The target was the Flagella basal body P-ring formation protein FlgA C-terminal domain-containing protein from Candidatus Pelagibacterales.

Target sequence: MNILKAILNIFLSKESIFNNLEARMIMIDESNFNKTNLTLGNTFKVNENIKIKNFKEKIIIDNLTVVVTNNKGKIIGYITKNELTYS

Starting minibinder: SKELDKLAKKIEKLMRKIAEKTGVAHRAPLAVKLFKIGFEETKRDGGSEKKFLLDQIQVLKEVVRRKGGDKELLKELQEVEKEVEAAPNN

A model of the two together, with the target as the first chain:
Amino acid sequence: MNILKAILNIFLSKESIFNNLEARMIMIDESNFNKTNLTLGNTFKVNENIKIKNFKEKIIIDNLTVVVTNNKGKIIGYITKNELTYS
Amino acid sequence: SKELDKLAKKIEKLMRKIAEKTGVAHRAPLAVKLFKIGFEETKRDGGSEKKFLLDQIQVLKEVVRRKGGDKELLKELQEVEKEVEAAPNN
Repeated sequence: MNILKAILNIFLSKESIFNNLEARMIMIDESNFNKTNLTLGNTFKVNENIKIKNFKEKIIIDNLTVVVTNNKGKIIGYITKNELTYS
Repeated sequence: SKELDKLAKKIEKLMRKIAEKTGVAHRAPLAVKLFKIGFEETKRDGGSEKKFLLDQIQVLKEVVRRKGGDKELLKELQEVEKEVEAAPNN
């Protein structure tokens, strides 16, 4: 999704477009996230371009922290339940 | 550039003001976050910062026009647009 079009729709849409936003659009930047409680068992990796609808159940139902990676596999951010409250 | 970074902050303030005046103030934090992400992606990818900021200004003009065409908001957007166009760096 083009980010400028997403911004336009945030202002104008009566319906939430949240589920069609990409992971990179709602994540906490890697440098700003407190990693103290992260483990391999409580995380789930996704690509930065994956739509929220494709991973939100990992957070809501499975209580996991989503780890967002770029196309080179570098960790760039994190998504928790708090980031899902925009919906 | 440093000048365009300053103008980006002016655009963020206008986005919040527009959200307030158009009844969607609660959506402003997400809209501003997406704007920041887009500007940073443009810098990272070597794209035109001026073009990105000008394109965002056009998006905001469209929002204002569809939401009643507030003349003061349109004037503020035009003023920032001129500042971006005049900035010394692309």

All structures and binding outcomes here were computed rather than measured.

The first variant changed V to I at binder position 24, a loop residue that grazed target F11. Binding was predicted to be essentially unaffected. I24 rested more fully against F11, but the extra methyl group apparently added little.

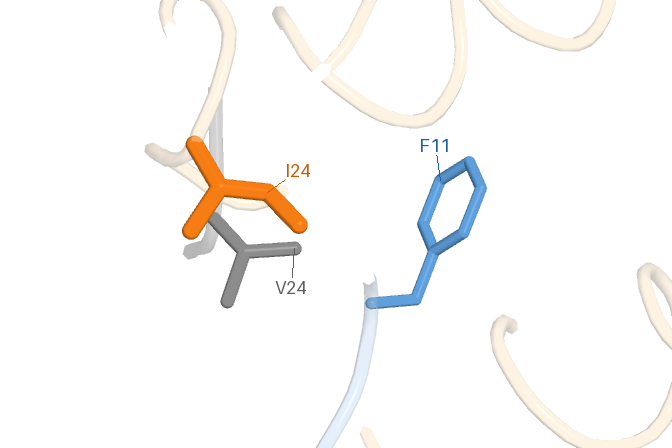
V to I at position 24 beside target F11, with the old side chain gray, the new one orange and the target blue. Here and below, any dashes link polar atoms that lie close in one sampled model; the text follows the consensus of the predictions, so the two can differ.

Next came R to E at position 27 and E to R at position 41, both in helix 2. R27 had hydrogen-bonded to the backbone of target I10 and S13, and E41 had paired with target R24. Benchmarked against the starting design, the variant ranked about equally for predicted binding. E27 bonded to the target's S16 backbone, while R41 reached its R24 and M27 backbone and D29 carboxylate. Gains and losses may have cancelled.

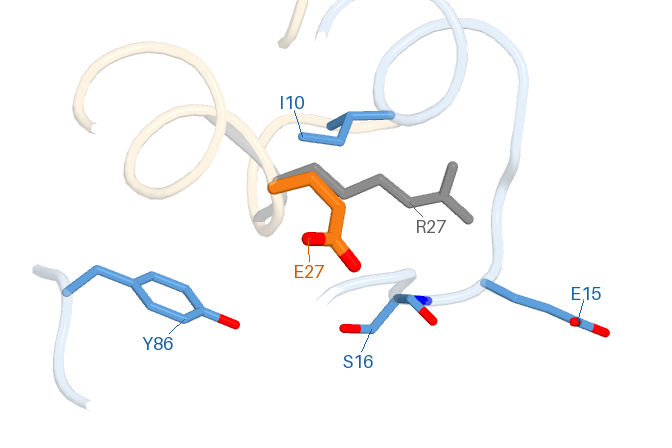
R to E at position 27 near target I10, E15, S16 and Y86, with the old binder overlaid on the new pose.

I to K at position 37 was paired with Q to L at position 56. I37, in helix 2, had touched target I3 and M25, and Q56, in helix 3, target L4 and I7. Predicted affinity improved, making this the current lead. Both positions kept those neighbours, and K37 added a hydrogen bond to the target's M27 backbone and a salt bridge to its D29. Those links, the more hydrophobic L56, or both could have helped.

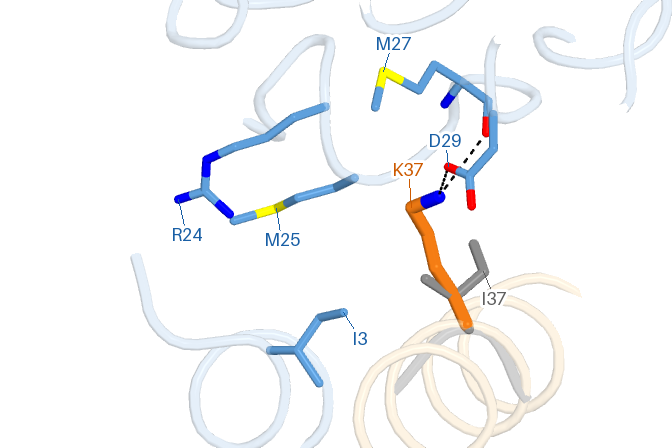
I to K at position 37 near target I3, M25, M27 and D29, with the old binder overlaid on the new pose.

Another variant combined L to F at position 30, F to W at position 35 and F to A at position 52. On the target, L30 had contacted I10, F18, L21 and Y86, F35 had brushed I7, and F52 had covered I3 and L4. Computed affinity went down. W35 leaned on target I7, but F30 only skimmed I10 and A52 had no stable partner, suggesting a net loss of hydrophobic packing.

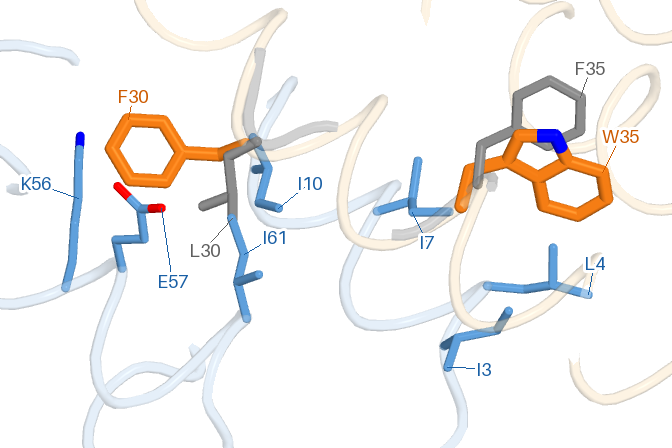
L to F at position 30 and F to W at position 35 with target I3, L4, I7 and I10, the old binder overlaid on the new pose.

P to D at position 29 came with V to A at position 84. P29 had lain against target Y86, while V84, in helix 4, had no lasting target contact. The pair was predicted to strengthen binding and was carried forward. Binder D29 still met Y86 and A84 stayed off the interface, so the contacts did not explain the gain.

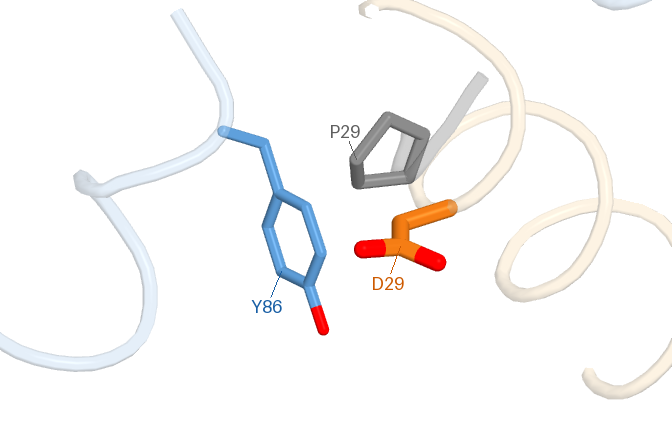
P to D at position 29 beside target Y86.

K to I at position 37 reverted the lysine that touched target I3, M27 and D29. Against the current lead, this variant ranked far lower for predicted binding. I37 touched only target M25. Binder K33 picked up the M27 backbone bond, pointing to the lost salt bridge with target D29 as a likely cause.

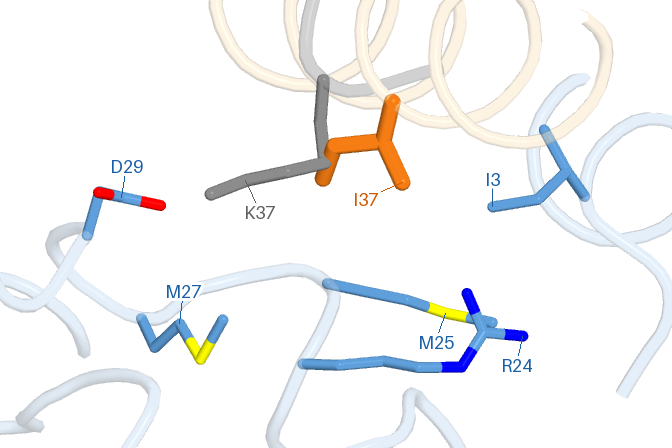
K to I at position 37 near target I3, M25, M27 and D29.

K to R at position 33 altered a helix 2 residue lying against target I26 and Y86. Predicted affinity showed no real departure from the current lead, which kept K33. R33 hydrogen-bonded to the backbone of target I26 and E83 but left Y86, perhaps an even trade.

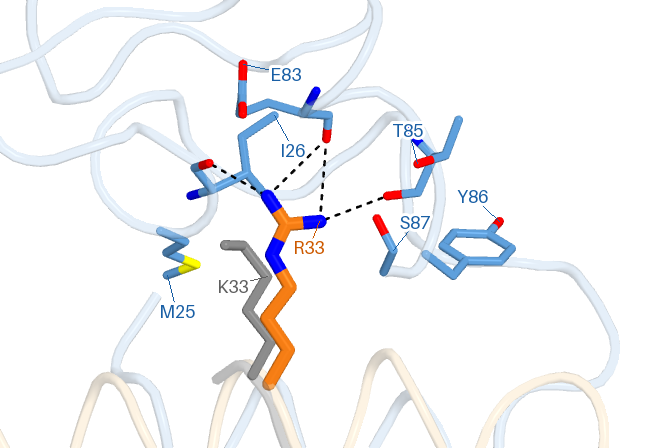
K to R at position 33 near target I26, E83 and Y86.

K to R at position 37 lengthened the side chain contacting target I3, M27 and D29. Computed affinity went up, and this became the current lead. R37 kept those partners, added packing against target M25 and M27, and bonded to the R24 backbone. Its broad guanidinium group probably served several hydrogen-bond acceptors at once.

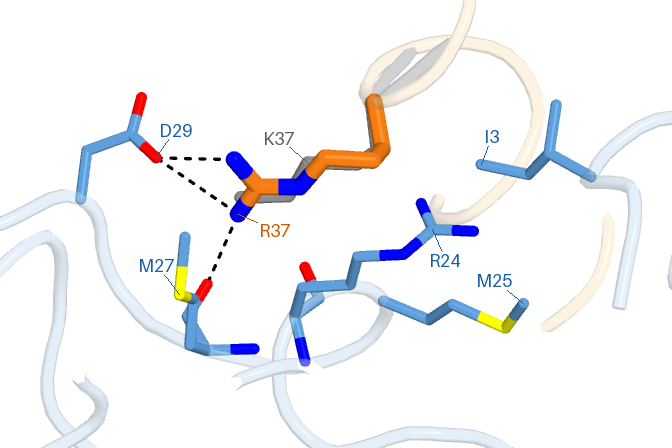
K to R at position 37 near target I3, R24, M25, M27 and D29.

R to L at position 27 accompanied L to I at position 56. R27 had bonded to the backbone of target I10, S13 and K14, and L56 had touched target L4 and I7. The replacements were predicted to compromise binding severely. L27 met I10 without the hydrogen bonds, and I56 lost I7; either loss could have contributed.

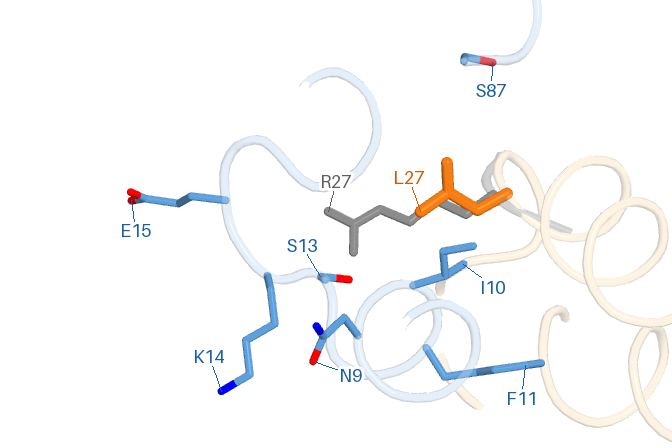
R to L at position 27 near target I10, S13 and K14.

R to A at position 27 then changed that backbone-binding arginine alone. The variant ranked far below the current lead for predicted binding. A27 scarcely reached target I10. Hydrogen bonding to the adjoining target loop seemed important: glutamate had retained some, whereas leucine and alanine side chains could offer none.

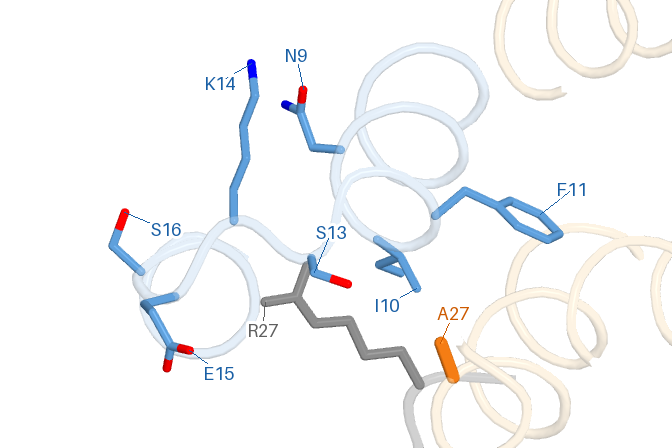
R to A at position 27 near target I10, S13, K14 and S16.

M to D at position 15, A to Q at position 19 and V to T at position 59 came together. In helix 1, M15 had pressed against target F11 and A19 had grazed it, while V59 in helix 3 met target L8. Predicted affinity declined steeply. No reliable pose emerged, though polar groups plausibly suited these hydrophobic partners poorly.

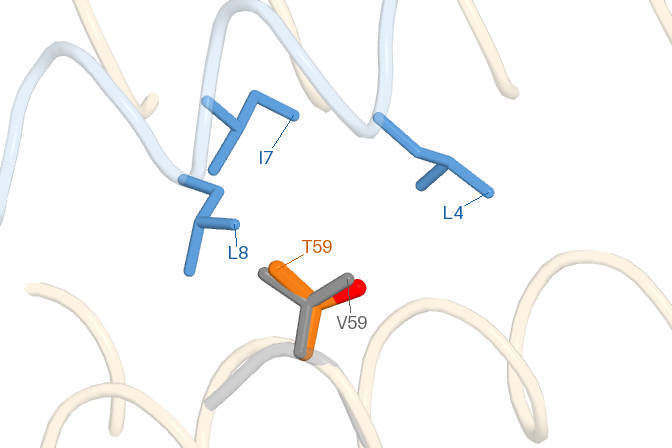
V to T at position 59 near target L4, I7 and L8, with the variant overlaid on the earlier design's pose.

R to I at position 37 was combined with L to A at position 56. R37 had engaged target I3, R24, M25, M27 and D29, and L56 target L4 and I7. Computed affinity dropped sharply. I37 kept only I3 and M25, and A56 hardly reached L4. Lost polar links and thinner packing could each have contributed.

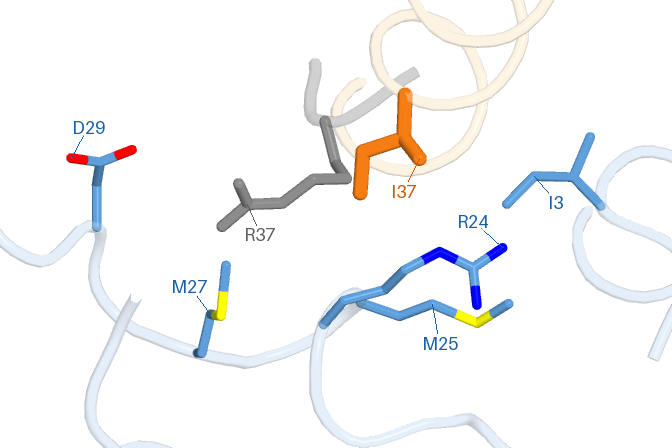
R to I at position 37 near target I3, R24, M25, M27 and D29.

The next variant carried M to W at position 15, R to I at position 37 and K to W at position 67. The old residues had contacted target F11, the patch around M27 and D29, and L12, respectively. Binding was expected to be much weaker, and the binder could not be placed with confidence. Losing R37's polar links was a likely contributor, but the bulky tryptophans could also have interfered.

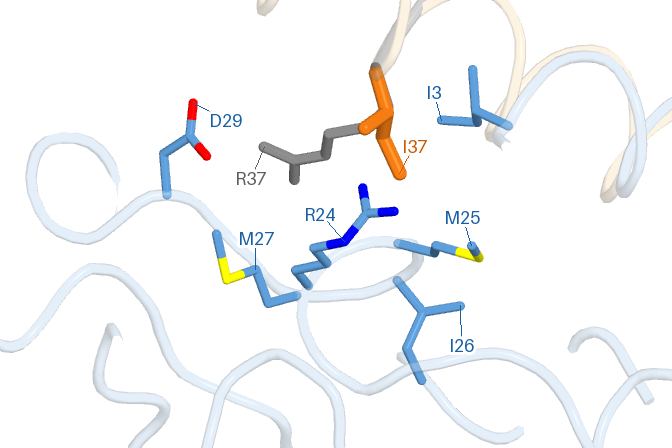
R to I at position 37 near target I3, M25, M27 and D29, with the variant overlaid on the earlier design's pose.

A to M at position 31 enlarged a helix 2 residue facing target F11. The variant ranked below the current lead for predicted binding. M31 touched target I10 and F11, but binder M15 and L34 both lost contacts, suggesting crowding.

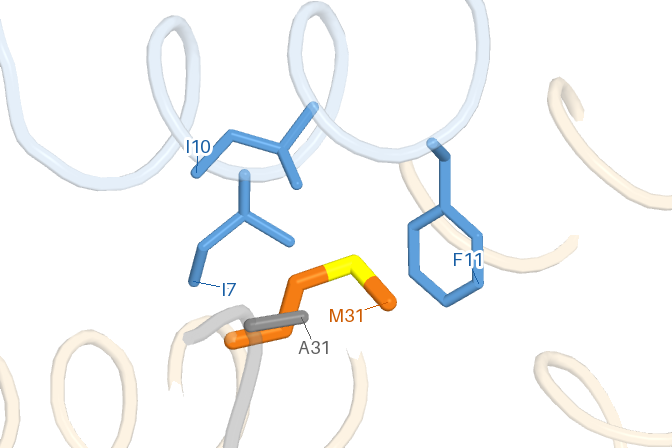
A to M at position 31 near target I7, I10 and F11.

L to V at position 34, R to V at position 37 and E to K at position 40 all lay in helix 2. L34 had touched target A6, I7, I10, L21 and M25, R37 had held the patch around target D29, and E40 had no regular partner. Predicted affinity improved, and the variant became the current lead. V34 met target I3, I7 and I10, and V37 target M25. K40 now paired with target D29 and K33 bonded to the M27 backbone, probably covering for the arginine, although no replacement was tested alone.

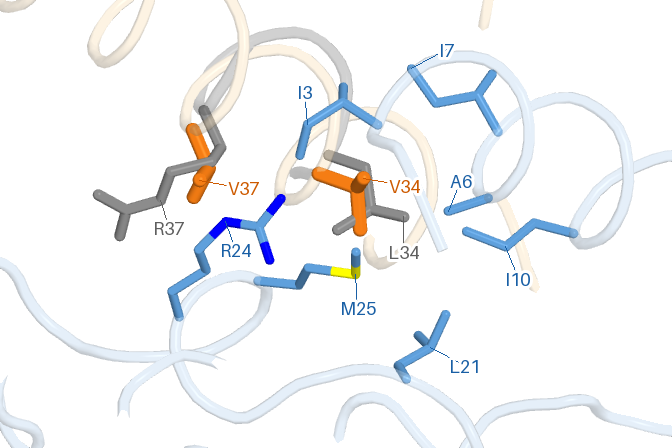
L to V at position 34 and R to V at position 37 near target I3, I7, I10 and M25.

L to Y at position 30 changed the leucine nestled among target I10, F18, L21 and Y86. Computed affinity went far down. Y30 kept those neighbours and added a hydrogen bond to target S16, so the contacts did not explain the loss; the ring may have fitted poorly.

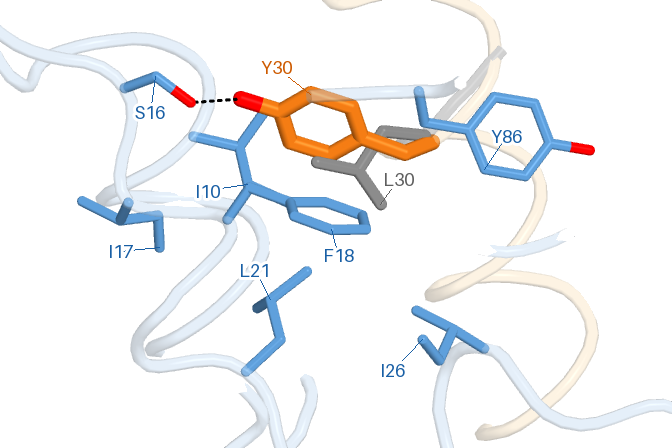
L to Y at position 30 near target I10, S16, F18, L21 and Y86.

The best design differed from the start by binder D29, V34, V37, K40, L56 and A84, and ranked far above it for predicted binding.

Final sequence: SKELDKLAKKIEKLMRKIAEKTGVAHRADLAVKVFKVGFKETKRDGGSEKKFLLDLIQVLKEVVRRKGGDKELLKELQEVEKEAEAAPNN

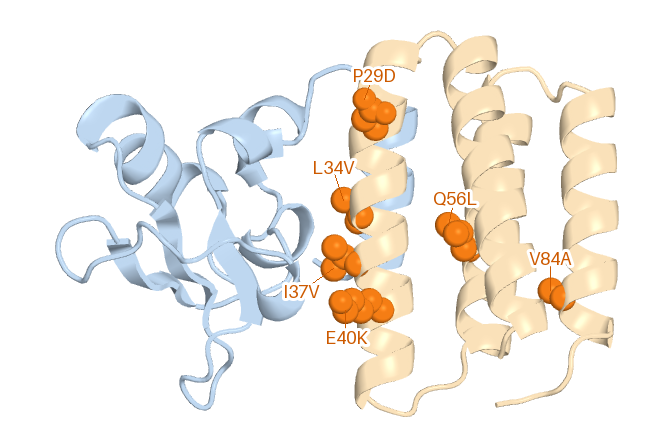
The final complex, with the target pale blue, the binder pale orange and side chains that differ from the start as orange spheres.

The predictions favored a hydrophobic binder face over the target helix from I3 to L12: M15, I18, L60 and a small A31 around target F11, with V34, F52, L56, V59 and V63 alongside. They also favored leucine at position 30, a hydrogen-bonding side chain such as arginine at 27, and a positive charge within reach of target D29, from position 37 or 40. They argued against nonpolar residues at 27, aromatic rings at 30, bulk at 31, and removing the charge at 37 without supplying another nearby. Making the hydrophobic face polar or trimming positions 52 and 56 to alanine also looked unfavorable, though those replacements were seen only in combinations.